Edits to a minibinder against an ATPase nucleotide-binding domain

The target was the ATPase F1/V1/A1 complex alpha/beta subunit nucleotide-binding domain-containing protein from Bacilli.

Target sequence: MICIYVAIGQKESTVRGVVETLRKHGALDYTIVVTASASQPAPLLYLAPYAGVTMGEEFMYNGKHVLVVYDDLSKQAAAYRELSLLLRRPPGREAFPGDVFYLHSRLLERAAKLDDEKGVLSQHCLS

Starting binder: GDVIEITLEIEKKGDSVPRIFEVDAETLEEFEEALVEVEDETDDIVEIARRLLSVVFGDDITKEVLDAIKDVIEGDGDGVAFLQFRLRR

This is the structural model for those sequences.
């Protein structure tokens, strides 16, 4: 099993504390930490969970069972709203709540089971 | 200038020096332009992620980072993989 922990918009010290807790429990043997801290620009916070799941899919297609954990997607949503001016969405699009729903539904749709004896990708969202 | 940095930290048993990948990337403004373009062209988040990483960092560097992570995870289980996205001024 492989775990991918995606820390989005957290303090660097908080993320390092999570790493130390994972090390203490022996979880780093199977855990990858992907992070974009709170001080980073919005495009990196937007990308981090997408990069995390993309890596998860790479392991899934190699026959691994993958769990991707997001801590937390509200920070990606906030970053996405900051990006809205750059994205210049046309009037009449579902710009506010609908765009955030689509942002996350595209991500969560990546949950998959390829075969009974092949790769699996599961996702868990923290709040 | 502003440079997007990927840091992969690998800590191996008996090795006190982590392996660090740093890449020169496009400026933040050029990265934002690429993001707008790719978001308009596709809804596939894997395609978005691969294109942004490849456009900014090049395909060879992206593959090298992923292969290094696989080696740590699939090895003896005596390493730490920590991937951090950072803007460096």
């Amino acid at each position: 099993m492989i775990c991918i922990y995606v820390a989005i918009g957290q303090k660097e010290s908080t993320v390092r504390g999570v790493v130390e807790t994972l090390r203490k429990h022996g979880a780093l043997d199977y855990t990858i930490v992907v992070t974009a801290s709170a001080s980073q620009p919005a495009p990196l916070l937007y990308l981090a969970p997408y990069a995390g799941v993309t890596m998860g899919e790479e392991f899934m297609y190699n026959g691994k069972h993958v769990l991707v954990v997001y801590d937390d997607l509200s920070k990606q949503a906030a970053a996405y709203r900051e990006l809205s001016l750059l994205l210049r969405r046309p009037p009449g699009r579902e710009a506010f709540p609908g765009d955030v729903f689509y942002l996350h539904s595209r991500l969560l749709e990546r949950a998959a089971k390829l075969d009974d004896e092949k790769g699996v990708l599961s996702q868990h969202c923290l709040s | 200038g502003d440079v997007i940095e990927i840091t992969l930290e690998i800590e191996k048993k008996g090795d006190s020096v982590p392996r660090i990948f740093e890449v020169d990337a496009e400026t933040l403004e050029e990265f934002e332009e690429a993001l707008v373009e790719v978001e308009d062209e596709t809804d596939d988040i894997v395609e978005i992620a691969r294109r942004l990483l490849s456009v900014v960092f090049g395909d060879d560097i992206t593959k090298e980072v992923l292969d290094a992570i696989k080696d740590v995870i699939e090895g003896d289980g005596d390493g730490v993989a920590f991937l951090q996205f950072r803007l460096r001024r």

Nothing was measured, and every structure and outcome here was a computed prediction.

The binder was first changed by E39S/V46Q/K70Q, and severe impairment of binding was predicted. Binder Glu39 had hydrogen-bonded to target Tyr46 and paired with Arg89 and Arg106. Binder Val46 had rested on target Thr54 and Arg110, and binder Lys70 had formed a salt bridge with target Glu58. The mutant could not be placed reliably, so no single edit could be blamed.

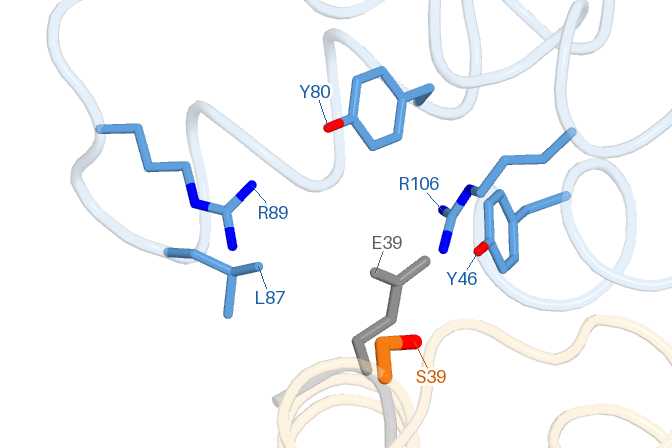
E39S near target Tyr46, Arg89 and Arg106, with the old side chain gray, the new one orange and target residues blue. Here and below, any dashes link polar atoms that lie close in one sampled model; the text follows the consensus of the predictions, so the two can differ.

In the starting binder, G79A/F82I boosted predicted binding. Phe82, on the binder's third strand, had spread across target Val15, Arg16, Val19, Val33 and Thr35, whereas Ile82 kept only Val33. Ala79, in the preceding loop, merely grazed target Asp29. The contacts did not explain the gain. Both edits were carried forward.

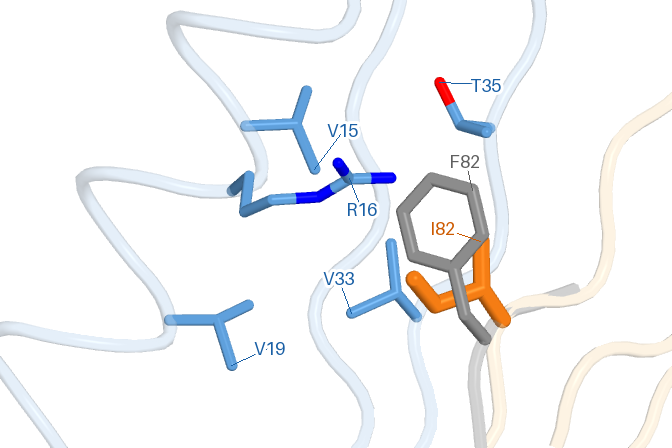
F82I with target Val15, Arg16, Val19, Val33 and Thr35.

Modelled engagement of the target by the A49G mutant intensified, and the edit was kept. Ala49, in the binder's second helix, had pressed on target Tyr50, which glycine only brushed. Binder Phe31 gained target Tyr46 and Leu83, although some other packing was lost. Removing the methyl group may have let the helices settle differently.

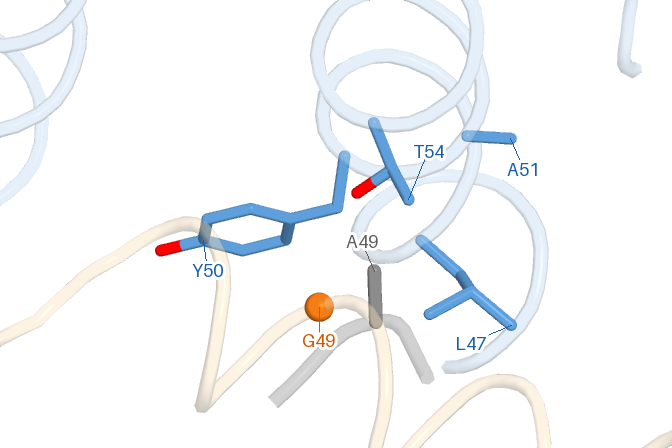
A49G with target Tyr50 and Thr54.

When E9D/D44R was introduced into the running best, predicted binding weakened, and the mutant was dropped. Binder Glu9 had paired with target Arg16, and binder Asp44 with target Arg110. Neither replacement held a contact, and binder Asp43 lost target Tyr102 and Arg106. Aspartate was perhaps too short at position 9, while Arg44 brought positive charge to an already basic patch.

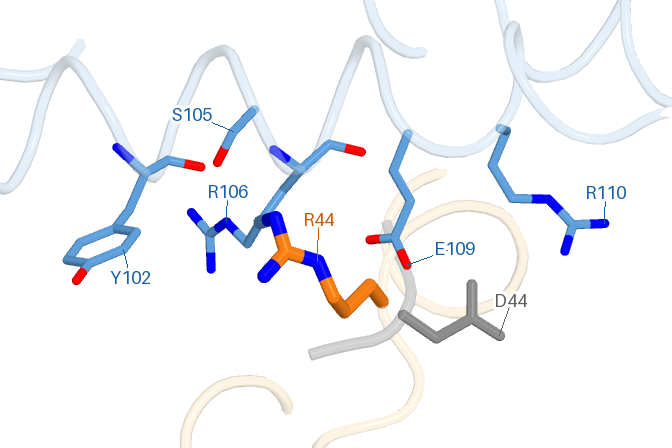
D44R near target Tyr102, Arg106 and Arg110.

The next change was L28F/K70R/I82V, which impaired computed binding and was not kept. In the binder's first helix, Phe28 added target Pro41 to the Pro43 contact that leucine had made, but nearby Phe31 lost target Tyr46 and Leu83. Binder Arg70 lacked lysine's salt bridge to target Glu58, and binder Val82 still touched target Val33. Either loss could have contributed.

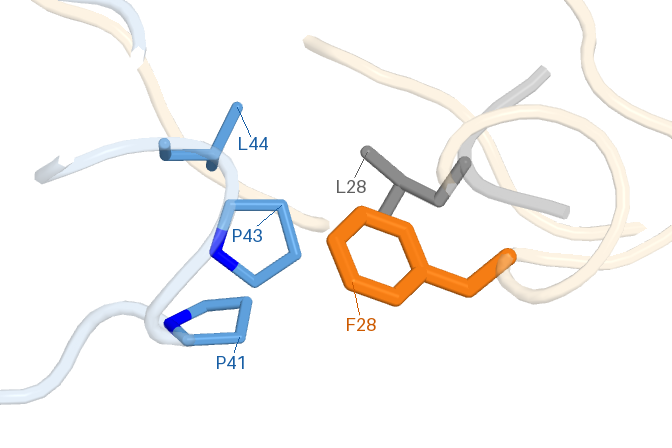
L28F with target Pro41, Pro43 and Leu44.

L83W reduced predicted binding and was discarded. Binder Leu83 had lain against target Val34, its backbone hydrogen-bonded to Val33 and Thr35 on the target's strand. Tryptophan retained all this and reached target Ala51 and Met55, while binder Glu39 lost its salt bridge to target Arg89. The large ring may have shifted the fit at a cost that its extra packing did not repay.

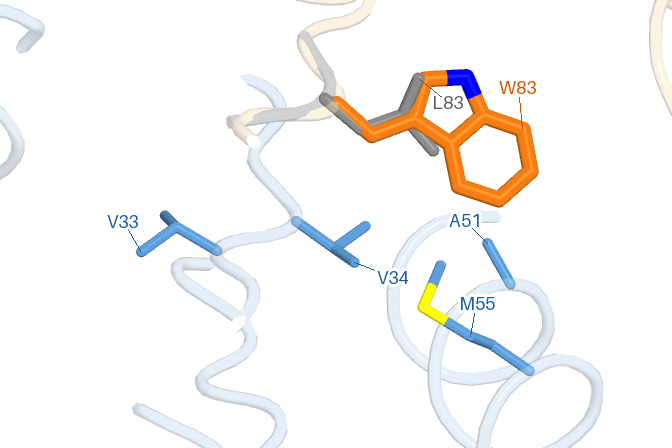
L83W with target Val33, Val34, Ala51 and Met55.

Predicted engagement by the E9R/L66V/K70Q mutant waned sharply, so the running best stood. Binder Arg9 forfeited the salt bridge to target Arg16. In the binder's third helix, Gln70 traded the bridge to target Glu58 for a hydrogen bond to Asn62, and Val66 added target Met55 to Glu58 and Phe59. The broken charge pairs were plausible causes, though binder Phe31 also lost packing.

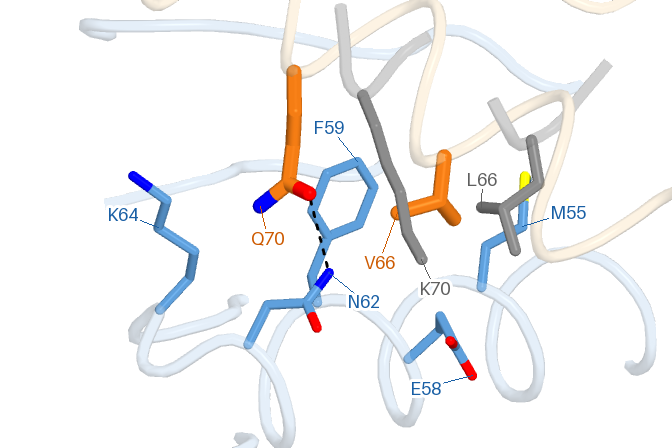
L66V and K70Q with target Met55, Glu58, Phe59 and Asn62.

When F85Y was introduced, predicted binding was greatly weakened, and the edit was rejected. Phe85, on the binder's third strand, had nestled among target Val34, Leu44 and Ala51. With tyrosine, no dependable complex emerged. The only addition was a hydroxyl group, which suggested that this nonpolar pocket had neither room nor a hydrogen-bonding partner for it.

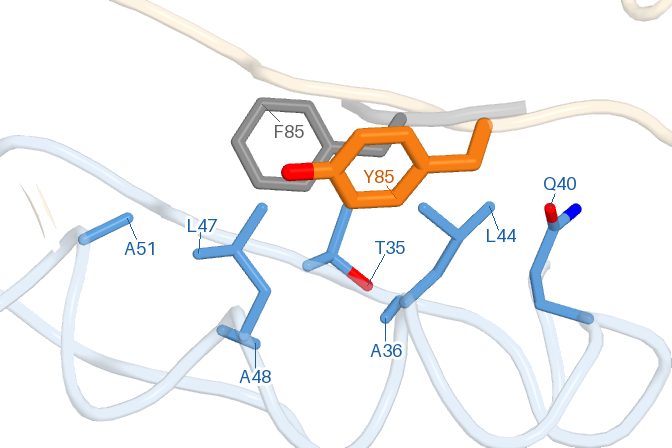
F85Y with target Leu44, Leu47, Ala48 and Ala51.

The binder was then changed by K70L, and modelled binding suffered, so lysine stayed. Leucine preserved the packing on target Phe59 but could not form the salt bridge to target Glu58. With no other edit present, this was the clearest evidence that the charge pair mattered.

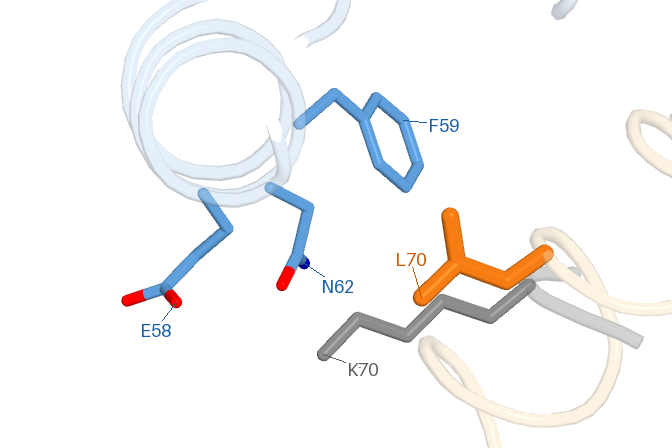
K70L with target Glu58, Phe59 and Asn62.

K70R/A81S/I82L boosted predicted binding and became the running best. This time binder Arg70 did pair with target Glu58. Binder Ser81 touched target Leu28 and kept alanine's backbone bond to Val33, though not the one to Thr31. Binder Leu82 sat on target Val33 as isoleucine had. Credit could not be divided, and arginine's earlier appearance in a weaker mutant suggested that its value depended on context.

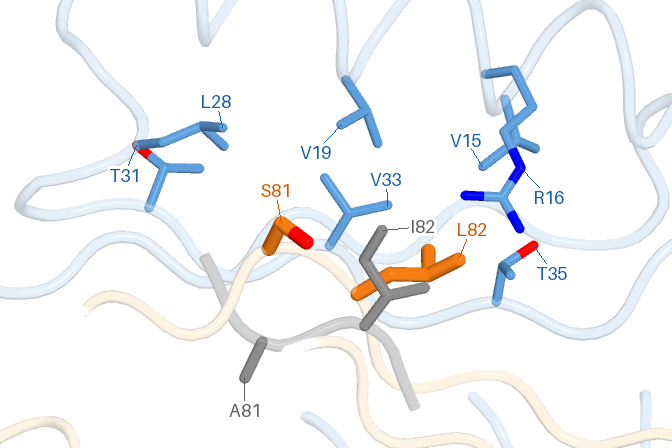
A81S and I82L with target Leu28, Thr31 and Val33.

Computed engagement by the E39L/L66I/V80I mutant persisted about unchanged, and it was not adopted. Binder Leu39 exchanged glutamate's polar bonds with target Tyr46 and Arg106 for packing on Phe96. Binder Ile66 moved from target Met55 to Glu58, and binder Ile80 stayed on target Ile32. Glu39 thus seemed replaceable, perhaps because nonpolar contact compensated.

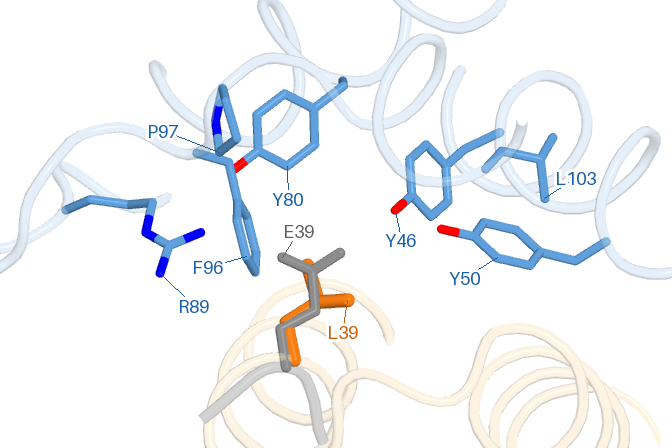
E39L with target Tyr46, Arg89 and Phe96.

When L66I alone was introduced, predicted binding was left essentially unchanged, and leucine was retained. The binder side chain again switched from target Met55 to Glu58. The position apparently accepted either isomer, which also implied that the other two edits of the previous mutant had little combined effect.

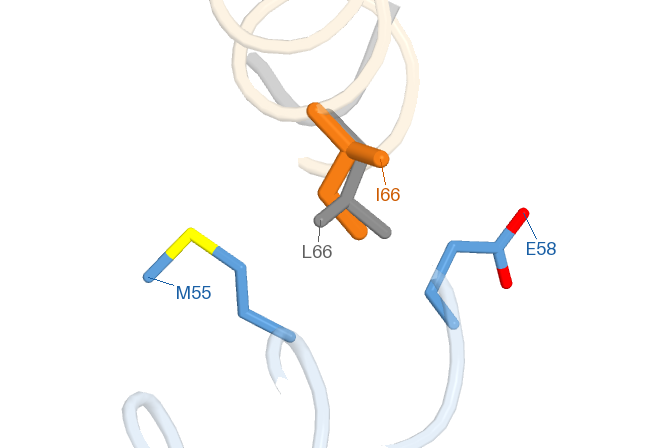
L66I with target Met55 and Glu58.

The binder was next changed by I69L, with impairment the predicted result, and the edit was dropped. Ile69, in the binder's third helix, had touched both target Met55 and Phe59, while leucine kept only Met55. Isoleucine's branching probably suited this spot better, even though the mutant brought binder Leu83 onto target Met55.

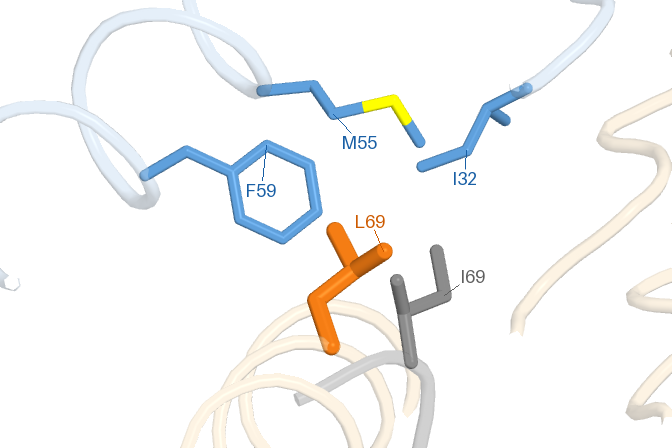
I69L with target Ile32, Met55 and Phe59.

I45L/A79G/L83M reduced modelled binding and was set aside. At the start of the binder's second helix, Leu45 kept target Tyr50, Arg106 and Leu107 but lost Arg110. Binder Gly79 gave up a faint touch on target Leu28, and binder Met83 added target Met55. As with tryptophan, a longer reach from position 83 accompanied a poorer result, though here it was not isolated.

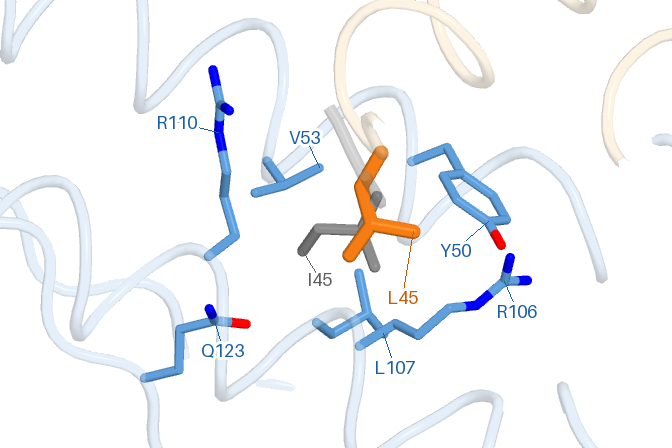
I45L with target Tyr50, Arg106, Leu107 and Arg110.

Predicted engagement by the F31W/E39P/R86E mutant waned steeply, and none of its edits survived. Binder Phe31 had fitted among target Pro43, Tyr46, Leu47 and Leu83, whereas tryptophan found no stable contact. Binder Pro39 replaced glutamate's side-chain bonds with a backbone bond to target Arg106, and risked distorting the first helix. Binder Glu86 put a like charge beside target Glu12, where arginine had formed a salt bridge. Each was a plausible liability.

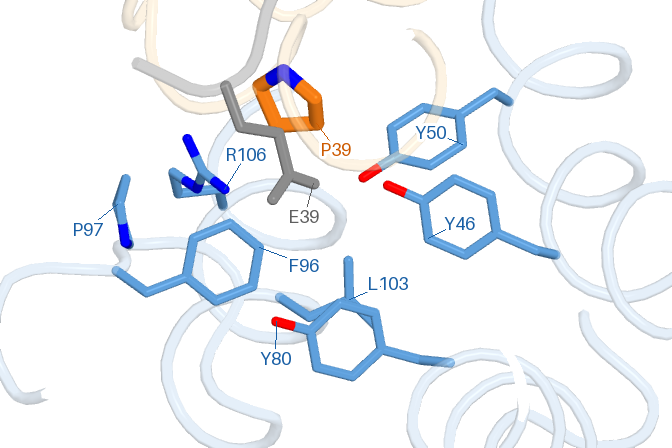
E39P with target Tyr46, Phe96 and Arg106.

When I45D/I73A/F85L was introduced, predicted binding improved, and all three edits were carried forward. Binder Asp45 abandoned isoleucine's packing and barely reached target Arg106, although its charge may have suited that basic area. Binder Ala73 lost target Ile2, kept Phe59, and gained Asn62 and a backbone bond to Lys64. Binder Leu85 kept target Leu44 and exchanged Ala51 for Leu47 and Ala48. Smaller side chains may have allowed closer seating, but none was tested alone.

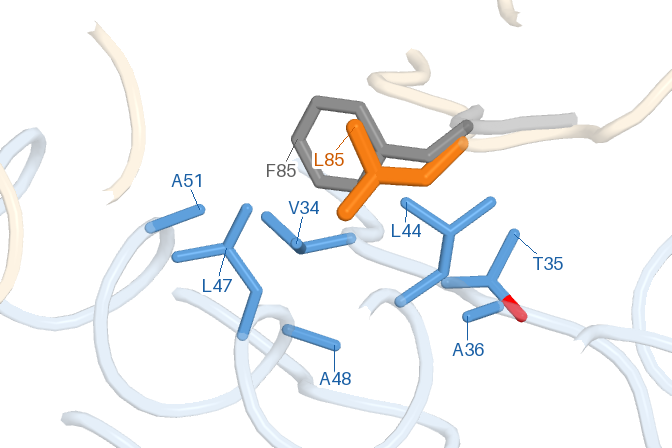
F85L with target Leu44, Leu47, Ala48 and Ala51.

The binder was changed by L53I/V56D/A73W, and heavy impairment of binding was computed, so the running best remained. Leu53 and Val56, in the binder's second helix, had both covered target Leu47. Ile53 shifted to target Tyr50 and Thr54, and Asp56 made no lasting contact. Binder Trp73 reached target Ile2, Tyr30 and Ile32 but lost Asn62 and Lys64. Charge beside a nonpolar patch and bulk at position 73 could both have hurt.

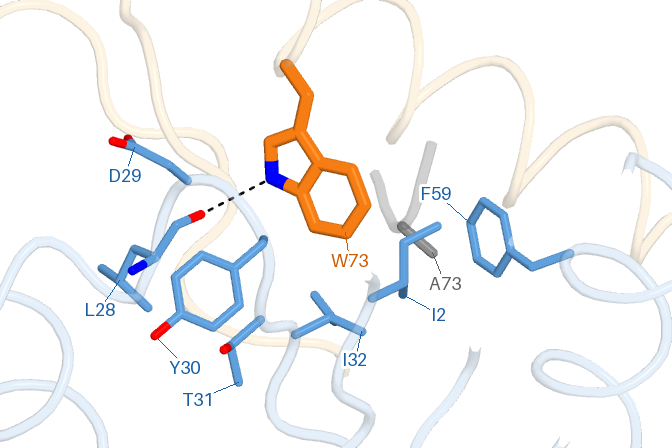
A73W with target Ile2, Tyr30, Ile32 and Phe59, the old binder laid onto the new pose.

D40S/R70W/V80A drastically reduced predicted binding and was rejected, no reliable arrangement of the complex being found. Binder Asp40 had held no stable contact, and binder Val80 had only skimmed target Thr31 and Ile32. Binder Arg70, however, had paired with target Glu58. Its replacement was the likeliest cause, in keeping with the other uncharged residues tried there.

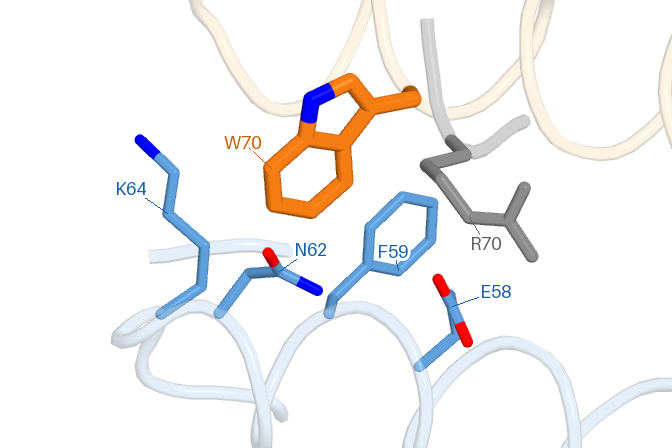
R70W with target Glu58, Phe59, Asn62 and Lys64.

Modelled engagement by the D78P mutant waned markedly, and aspartate was kept. Asp78, in the loop before the binder's third strand, had no persistent partner, and proline only grazed target Asp29. Contacts did not account for the loss. Proline may have restricted a backbone shape needed to present the strand.

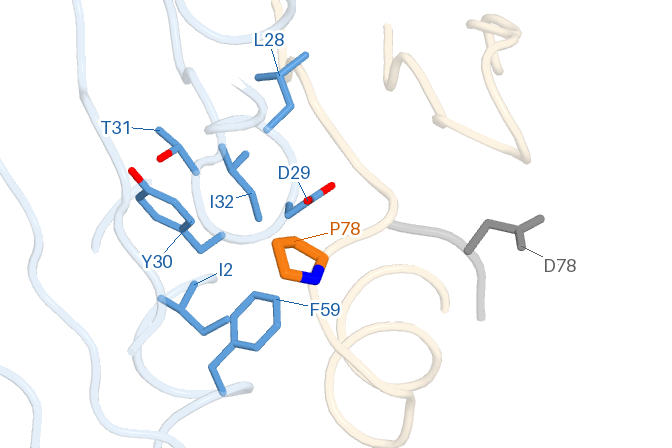
D78P near target Leu28, Asp29 and Tyr30, the old binder laid onto the new pose.

The best design overall was the I45D/I73A/F85L mutant, which differed from the start by I45D/A49G/K70R/I73A/G79A/A81S/F82L/F85L. It was predicted to bind far better than the starting binder, with a confidently modelled interface.

Final binder: GDVIEITLEIEKKGDSVPRIFEVDAETLEEFEEALVEVEDETDDDVEIGRRLLSVVFGDDITKEVLDAIRDVAEGDGDAVSLLQLRLRR

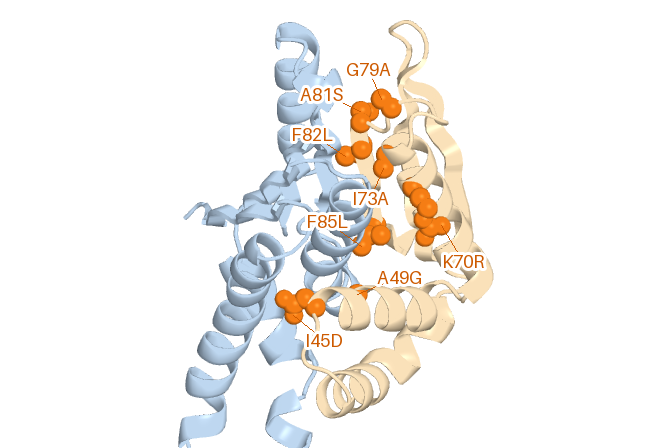
The final complex, with the target pale blue, the binder pale orange and side chains that differ from the start as orange spheres.

The predictions favored a binder whose strand, at positions 81, 83 and 85, paired backbone to backbone with target Val33 and Thr35. Leucine suited binder positions 83 and 85, facing the target's nonpolar surface around Val34, Leu44, Leu47 and Met55. Binder Phe31, Leu35, Leu52, Leu53 and Val56 covered the patch around target Pro43, Tyr46 and Leu47, and binder Ile69 was preferred over leucine against target Met55 and Phe59. Glycine was favored at binder position 49, and the best design also had alanine at 73.

Around this core, the predictions favored complementary charge, most clearly lysine or arginine at binder position 70 opposite target Glu58. Binder Glu9 opposite target Arg16 and binder Arg86 opposite target Glu12 appeared worth keeping, though they were edited only in combinations. Binder positions 39 and 66 allowed some latitude. The changes to avoid were tryptophan at binder position 83, tyrosine at 85, proline at 78 and loss of charge at 70, and, less certainly, tryptophan at 31 or 73 and an acid at 56. Added bulk and extra contacts did not by themselves improve predicted binding.